Biochemist: A tryptophan sits amid the strands of this site, with acidic residues nearby. The target is an SH3b domain-containing protein from Pseudomonadota.

Its sequence is: MKKSFFAILFLLMIFSNHVSAQDTEGLFGSIGSNEVNVRVGPGTQYPISWVYKQKYWPVEAVAKHQGWYKIRDIDGEEGWIYGRFFSKTRYGIVYNPKEQTPVNMYKKRDGRRVILRFEHGALVRLRACELDICKVSYGKTKGWMQKKYLLNTQGIPSED

The starting minibinder is: MTTLEFSFRRADVPARTSRELRRALRRALEAAGVPSERIEINLTEETPDRIDFVVTILDPDEVR

Here is the predicted structure of the unmutated complex.
């Protein structure tokens, strides 16, 4: 049986596809430059599939070969980037598409004083996450945001 | 294998990244019945004016 699953595998879960992101372990990080080619294979000889134009876009490194990382984007698309362009710094994506309203950053975890507001699609650095709230940074500003409005928060430890 | 060329003028897709356009192409092909594992989409040109892709639809025996 040739289930290339795999392909592979995944797909499979919605087909099965998404599933098993939980069963696949990888190194979460972000795109480290404002122009990073994503290629079909680990080398400059391989064709480019797409180009990241936004530093800090979150990706998961799922394999490595000779200085290249195979990355998986939040949409499940995969490709290879030169290892220098992978950063271990974690960023989350602000997500609130249906309401079209900004998402608040609060000064404290009590959620009372708003200090910044973000549009859907903005990137914030993830510093720590608890059950329902995360400590984040944007530029020099630090604050707290509700976890339900942040994508890519899996595996972020709580503050010590 | 079958090869198709697609060109998007930036004026027609002003807020779309190459990643988003590539994903949209894949979804359209999947909706037309092409299995995802047979679809390879490569970016061949990206300028301020346009974004070009080449789509290769692999034969079943070419899939990995």
């Amino acid at each position: 049986m040739k289930k290339s699953f795999f392909a592979i595998l995944f797909l499979l879960m919605i087909f099965s596809n998404h599933v098993s992101a939980q069963d696949t372990e990888g190194l979460f990080g972000s795109i480290g430059s404002n122009e990073v080619n994503v290629r079909v294979g680990p080398g400059t000889q391989y064709p480019i599939s797409w180009v990241y134009k936004q530093k800090y876009w979150p990706v998961e490194a799922v394999a490595k070969h000779q200085g290249w990382y195979k990355i998986r984007d939040i949409d499940g698309e995969e490709g290879w980037i030169y290892g220098r362009f992978f950063s271990k710094t974690r960023y989350g994506i602000v997500y609130n598409p249906k309401e079209q309203t900004p998402v608040n950053m609060y000064k404290k975890r009590d959620g009372r004083r708003v200090i910044l507001r973000f549009e859907h699609g903005a990137l914030v650095r993830l510093r720590a996450c608890e059950l329902d709230i995360c400590k984040v940074s944007y530029g020099k500003t630090k604050g707290w945001m509700q976890k339900k409005y942040l994508l890519n928060t899996q595996g972020i430890p709580s503050e010590d | 294998m079958t090869t198709l060329e697609f060109s998007f003028r930036r004026a027609d897709v002003p807020a779309r990244t190459s990643r988003e356009l590539r994903r949209a192409l894949r979804r359209a092909l999947e909706a037309a019945g092409v299995p995802s594992e047979r679809i390879e989409i490569n970016l061949t040109e990206e300028t301020p004016d346009r974004i070009d892709f080449v789509v290769t639809i692999l034969d079943p025996d070419e899939v990995r």

How do they meet?

Structural biologist: The binder's first helix lies against that tryptophan, the target's W50, and its second strand runs alongside target P47 and I48. All structures and outcomes here are computed predictions, not measurements. Each round compares one binder edit with the parent sequence, meaning the best design so far.

Biochemist: What does R19H do in the helix?

Structural biologist: It is predicted to be strongly deleterious. R19 rests against target W50, Y52, W57 and D73 and forms salt bridges with D73 and D75. With histidine, no reliable complex emerges. Shorter and mostly uncharged, it probably cannot satisfy those aspartates.

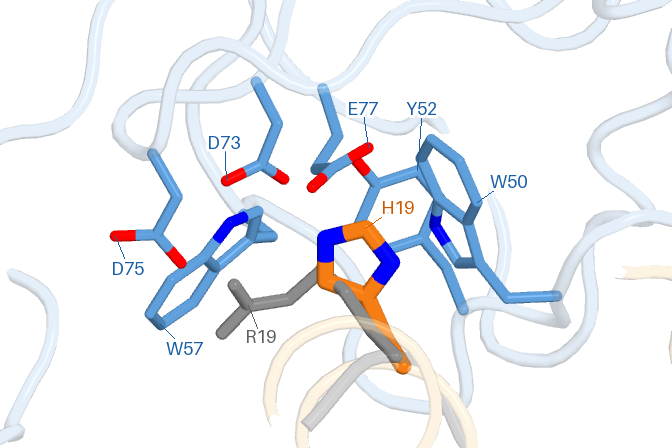
R19H laid onto the parent's pose near target W50, D73 and D75, with the old side chain gray, the new one orange and target residues blue. Each close-up shows one of several predicted models, with close polar atoms joined by dashes; the text follows the consensus of the predictions, so the two can differ.

Biochemist: And R23K, one turn along?

Structural biologist: The prediction is deleterious. R23 leans on target D75, whereas the lysine variant has no dependable placement. The charge is unchanged, so arginine's reach or its broad guanidinium group may matter.

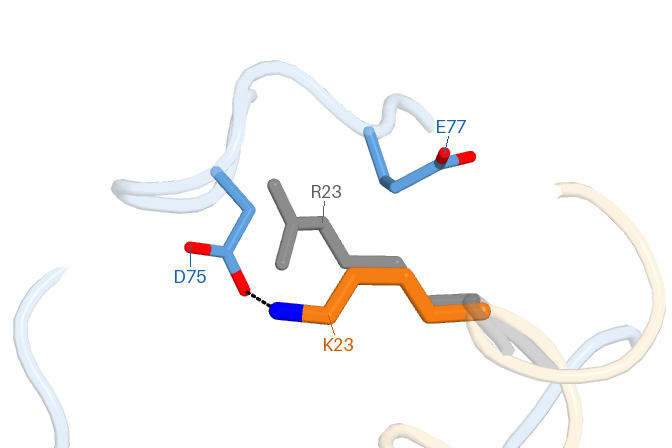
R23K with target D75 and E77.

Biochemist: What about L43P in the second strand?

Structural biologist: That is predicted to be highly deleterious. L43 shares a backbone hydrogen bond with target I48 and nestles against I48 and W50. The variant's position is uncertain. Proline lacks an amide hydrogen and distorts strands, so it probably spoils the pairing.

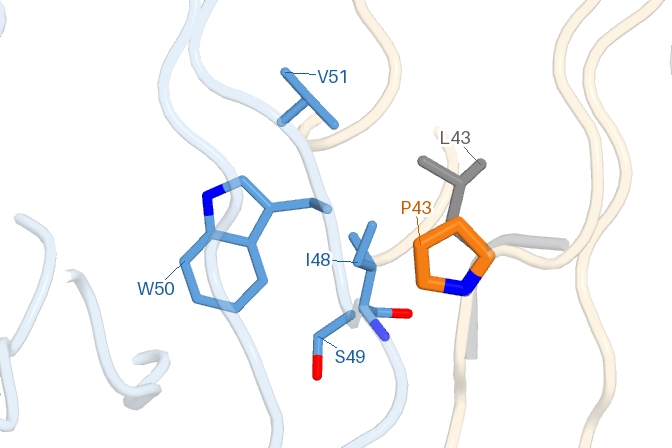
L43P laid onto the parent's pose beside target I48, S49, W50 and V51.

Biochemist: How does its neighbor fare with N42L?

Structural biologist: This edit is predicted to be deleterious. N42 sits against target P47, and the leucine variant finds no trustworthy pose. Leucine might seem a natural partner for proline, and the contacts don't explain the loss.

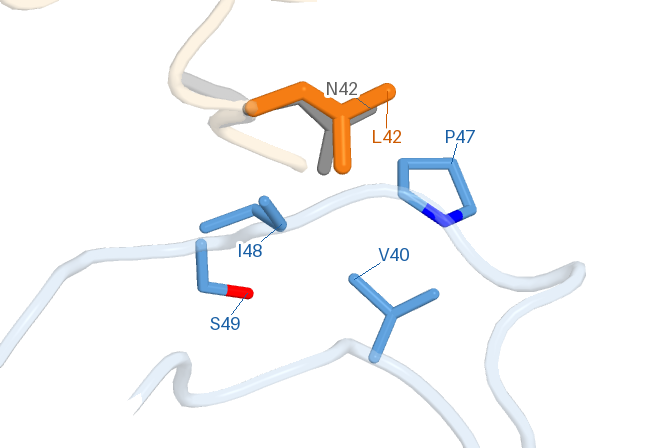
N42L laid onto the parent's pose near target V40, P47, I48 and S49.

Biochemist: What happens with I51V in the third strand?

Structural biologist: It comes out neutral in the prediction. Neither side chain keeps a contact with the target. Binder R23 gains a salt bridge to target D75, and binder L43 reaches target V51, but without a net advantage, so the parent sequence stays.

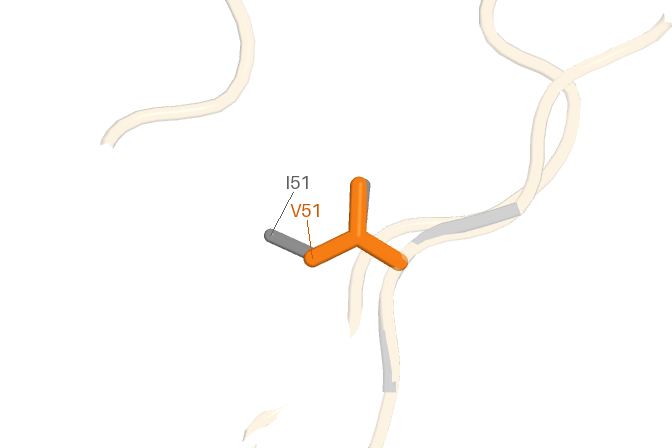
I51V, with no target residue close enough to draw.

Biochemist: And F53R, in the same strand?

Structural biologist: A strongly deleterious effect is predicted. F53 only grazes target S49, yet arginine leaves the complex ill-defined. Perhaps the phenylalanine supports the binder's own core, where a charge would be costly.

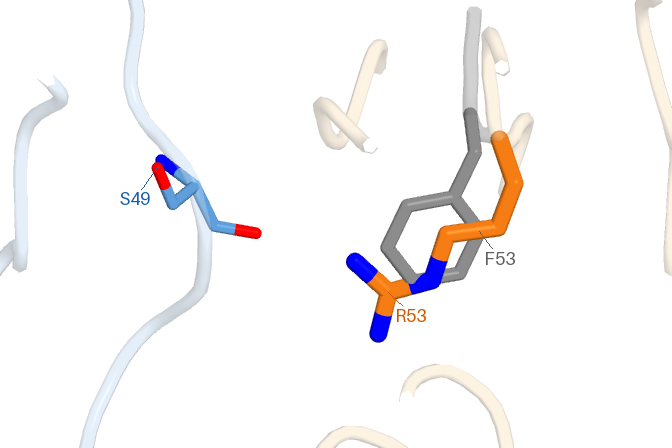
F53R laid onto the parent's pose near target S49.

Biochemist: What does R19K give?

Structural biologist: It is predicted to be beneficial and becomes the parent sequence. Lysine keeps the salt bridges to target D73 and D75 and the contact with W50, while trading Y52 and W57 for E77. Binder R23 also gains a salt bridge to D75. A compact charged tip on a long chain may fit this acidic patch better.

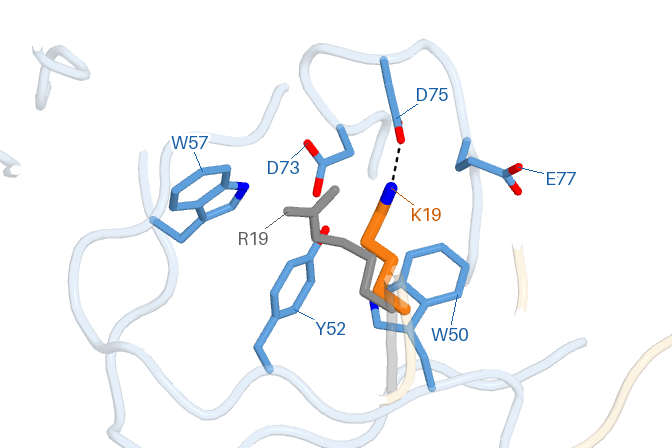
R19K among target W50, Y52, W57, D73, D75 and E77.

Biochemist: With K19 in place, what about R22Y?

Structural biologist: The prediction is strongly beneficial, and the edit is carried forward. R22 lies on target S49 and W50 and forms a salt bridge with E77. Tyrosine gives up that bridge but rests against all of them, its ring plausibly offering a better packing surface. The binder also shifts, bringing its R23 against target E77 and its E40 against target V40.

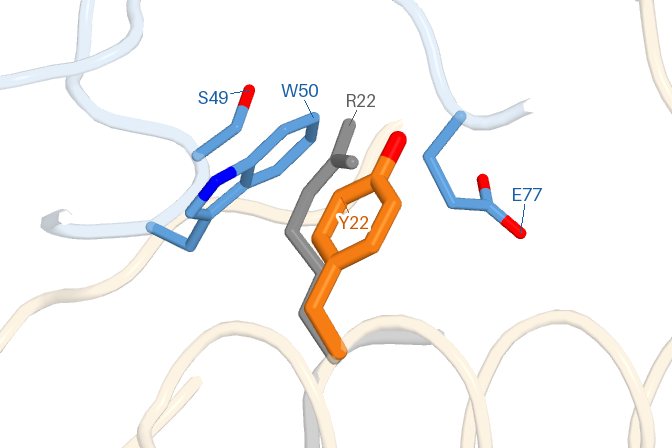
R22Y with target S49, W50 and E77, the old binder laid onto the new pose.

Biochemist: What follows from F6A in the first strand?

Structural biologist: It is predicted to be neutral and is not kept. The pose moves, but neither phenylalanine nor alanine engages the target consistently. This says little about the ring's value to the binder's own stability.

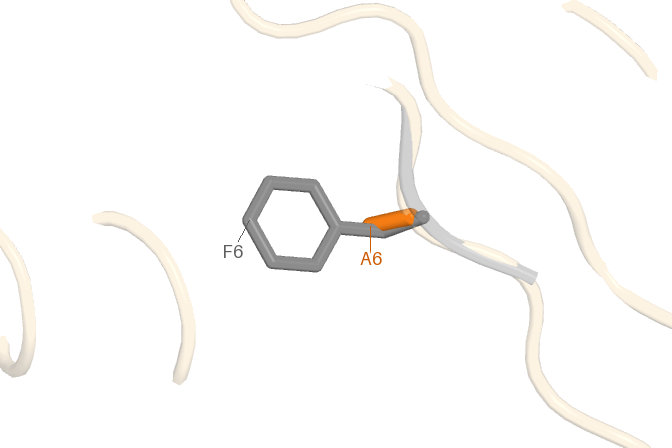
F6A, the old binder laid onto the new pose, with no target residue close enough to draw.

Biochemist: And the charge reversal E5R?

Structural biologist: Neutral is the prediction here too, leaving the parent sequence unchanged. Neither residue has a lasting target contact, so the added positive charge apparently finds no partner.

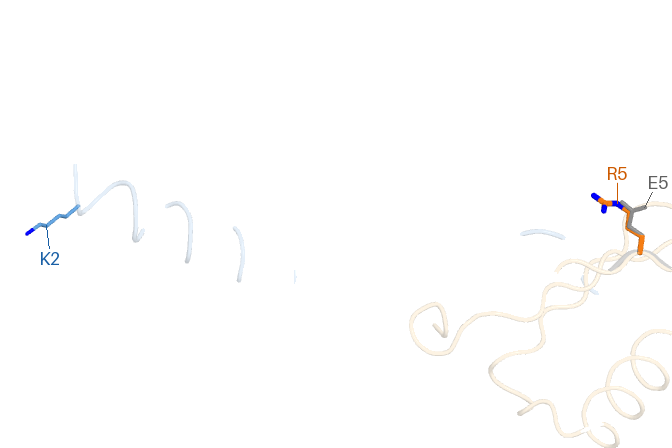
E5R with target K2.

Biochemist: How about V13P, in a loop?

Structural biologist: This is predicted to be neutral and is set aside. The binder repositions, but neither residue holds on to the target. Loops often accommodate proline more easily than paired strands do.

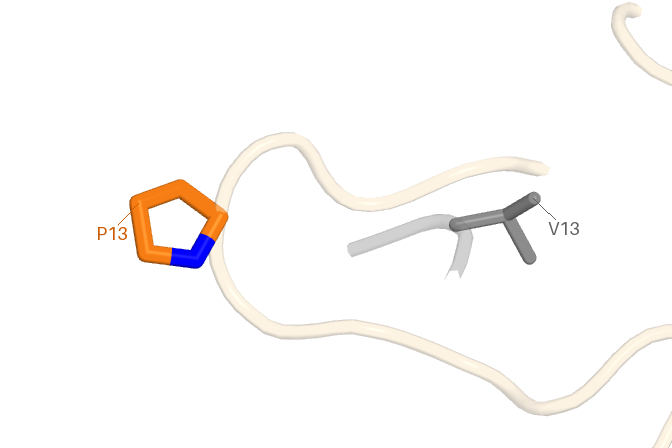
V13P, the old binder laid onto the new pose, with no target residue close enough to draw.

Biochemist: Back in the helix, what does S18N do?

Structural biologist: It is predicted to be beneficial and joins the parent sequence. Serine touches target W50 and hydrogen-bonds to the backbone of V51; asparagine retains only the bond. Elsewhere, binder E46 gains a salt bridge with target K53, while binder L43 leaves W50. The longer side chain may preserve the bond at a spacing that allows the new bridge.

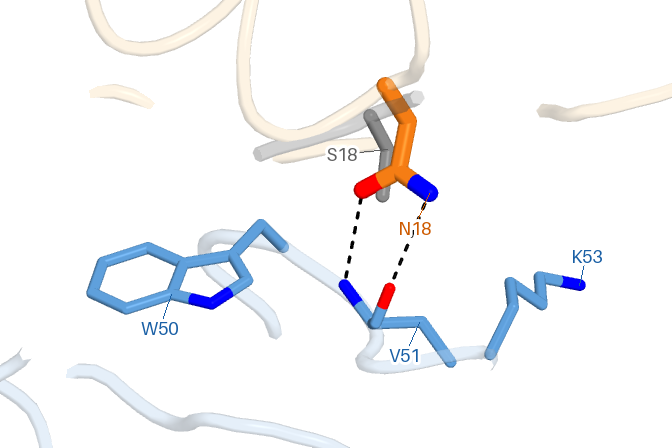
S18N beside target W50, V51 and K53.

Biochemist: What does N42L do in this background?

Structural biologist: Again it is predicted to be deleterious. Leucine touches target P47, just as asparagine does. Binder K19 swaps packing on target D73 for E77, and binder E40 loses target V40. Binder L43 regains target W50, and binder I41 adds a backbone hydrogen bond to target S49, but these gains evidently don't compensate.

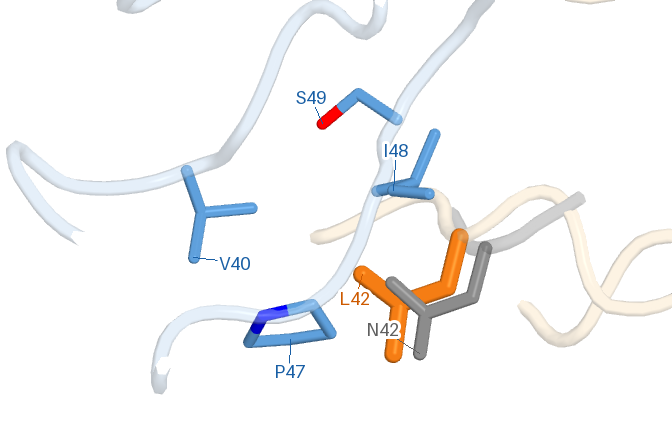
N42L near target V40, P47, I48 and S49.

Biochemist: And R23Q?

Structural biologist: The predicted effect is severely deleterious. R23 now rests on target D75 and E77, engaging D75 through both a salt bridge and a hydrogen bond to its backbone. Glutamine keeps only the E77 contact. The pose shifts, and target E77 loses its packing with binder Y22 and its salt bridge with binder R26. Given the lysine result, this position seems to need arginine's shape as well as its charge.

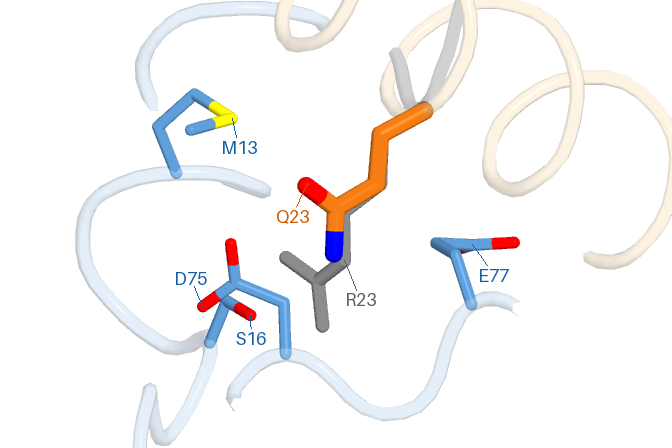
R23Q with target D75 and E77, as well as M13 and S16, the old binder laid onto the new pose.

Biochemist: What if K19R restores the original residue?

Structural biologist: That is predicted to be strongly deleterious. K19 lies against target W50, Y52 and D73, with salt bridges to D73 and D75, whereas arginine now yields no convincing complex. Since the starting design accommodates arginine, the arrangement with Y22 and N18 may be less tolerant of its bulkier tip.

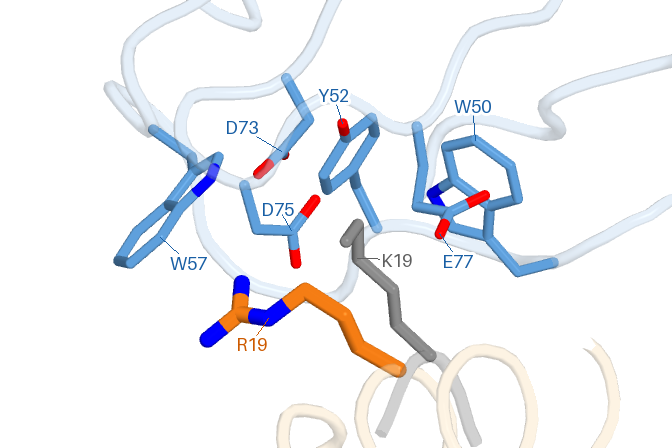
K19R laid onto the parent's pose among target W50, Y52, W57, D73, D75 and E77.

Biochemist: And the reversion Y22R?

Structural biologist: It is predicted to be deleterious. Arginine keeps tyrosine's contacts with target S49 and W50, restores the E77 salt bridge and hydrogen-bonds to the S49 backbone. However, binder K19, R23 and L43 lose their packing on target Y52, E77 and I48, respectively. Tyrosine may help by seating the wider interface.

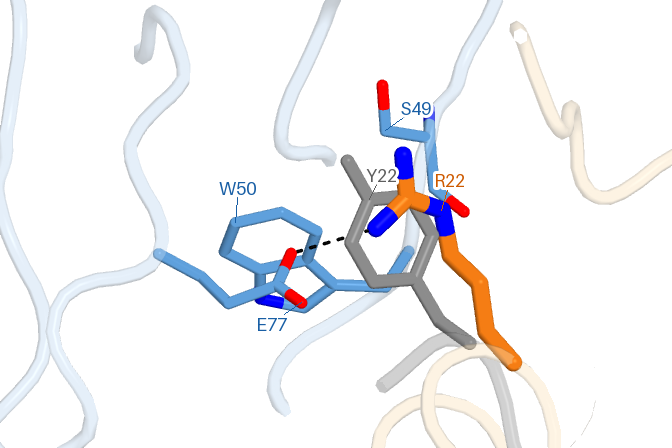
Y22R against target S49, W50 and E77.

Biochemist: Which design comes out best overall?

Structural biologist: The one carrying S18N, R19K and R22Y. It is predicted to be far better than the start, with a confidently modelled interface.

Its sequence is: MTTLEFSFRRADVPARTNKELYRALRRALEAAGVPSERIEINLTEETPDRIDFVVTILDPDEVR

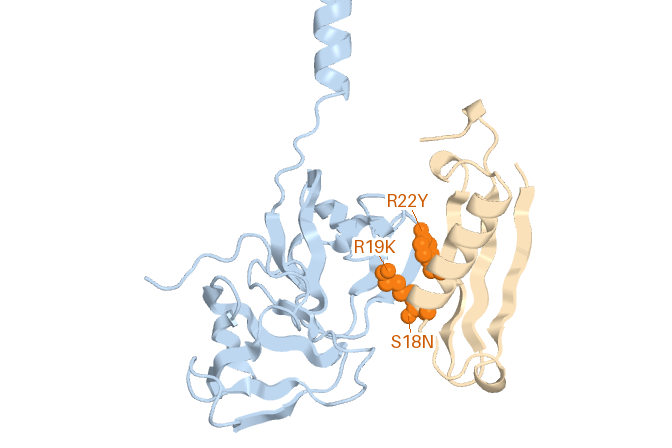
The final complex, with the target pale blue, the binder pale orange and side chains that differ from the start as orange spheres.

Biochemist: So what does this target want from a binder?

Structural biologist: The predictions favor a helix that covers target W50 and supplies particular positive side chains to the acidic patch. That means binder K19 for target D73 and D75, and binder R23 for D75, with R26 meeting target E77 in the model. They favor tyrosine at binder position 22, against target S49, W50 and E77, and asparagine at 18, bonded to the target's V51 backbone.

Along the binder's strand, they favor keeping N42 beside target P47 and L43 paired with target I48. Binder E40 and E46 add contacts with target V40 and K53, though neither is tested by an edit.

They disfavor histidine or a return to arginine at binder position 19, arginine at 22, lysine or glutamine at 23, leucine at 42, proline at 43 and arginine at 53. Even swapping lysine and arginine matters, and the preferred one depends on the position.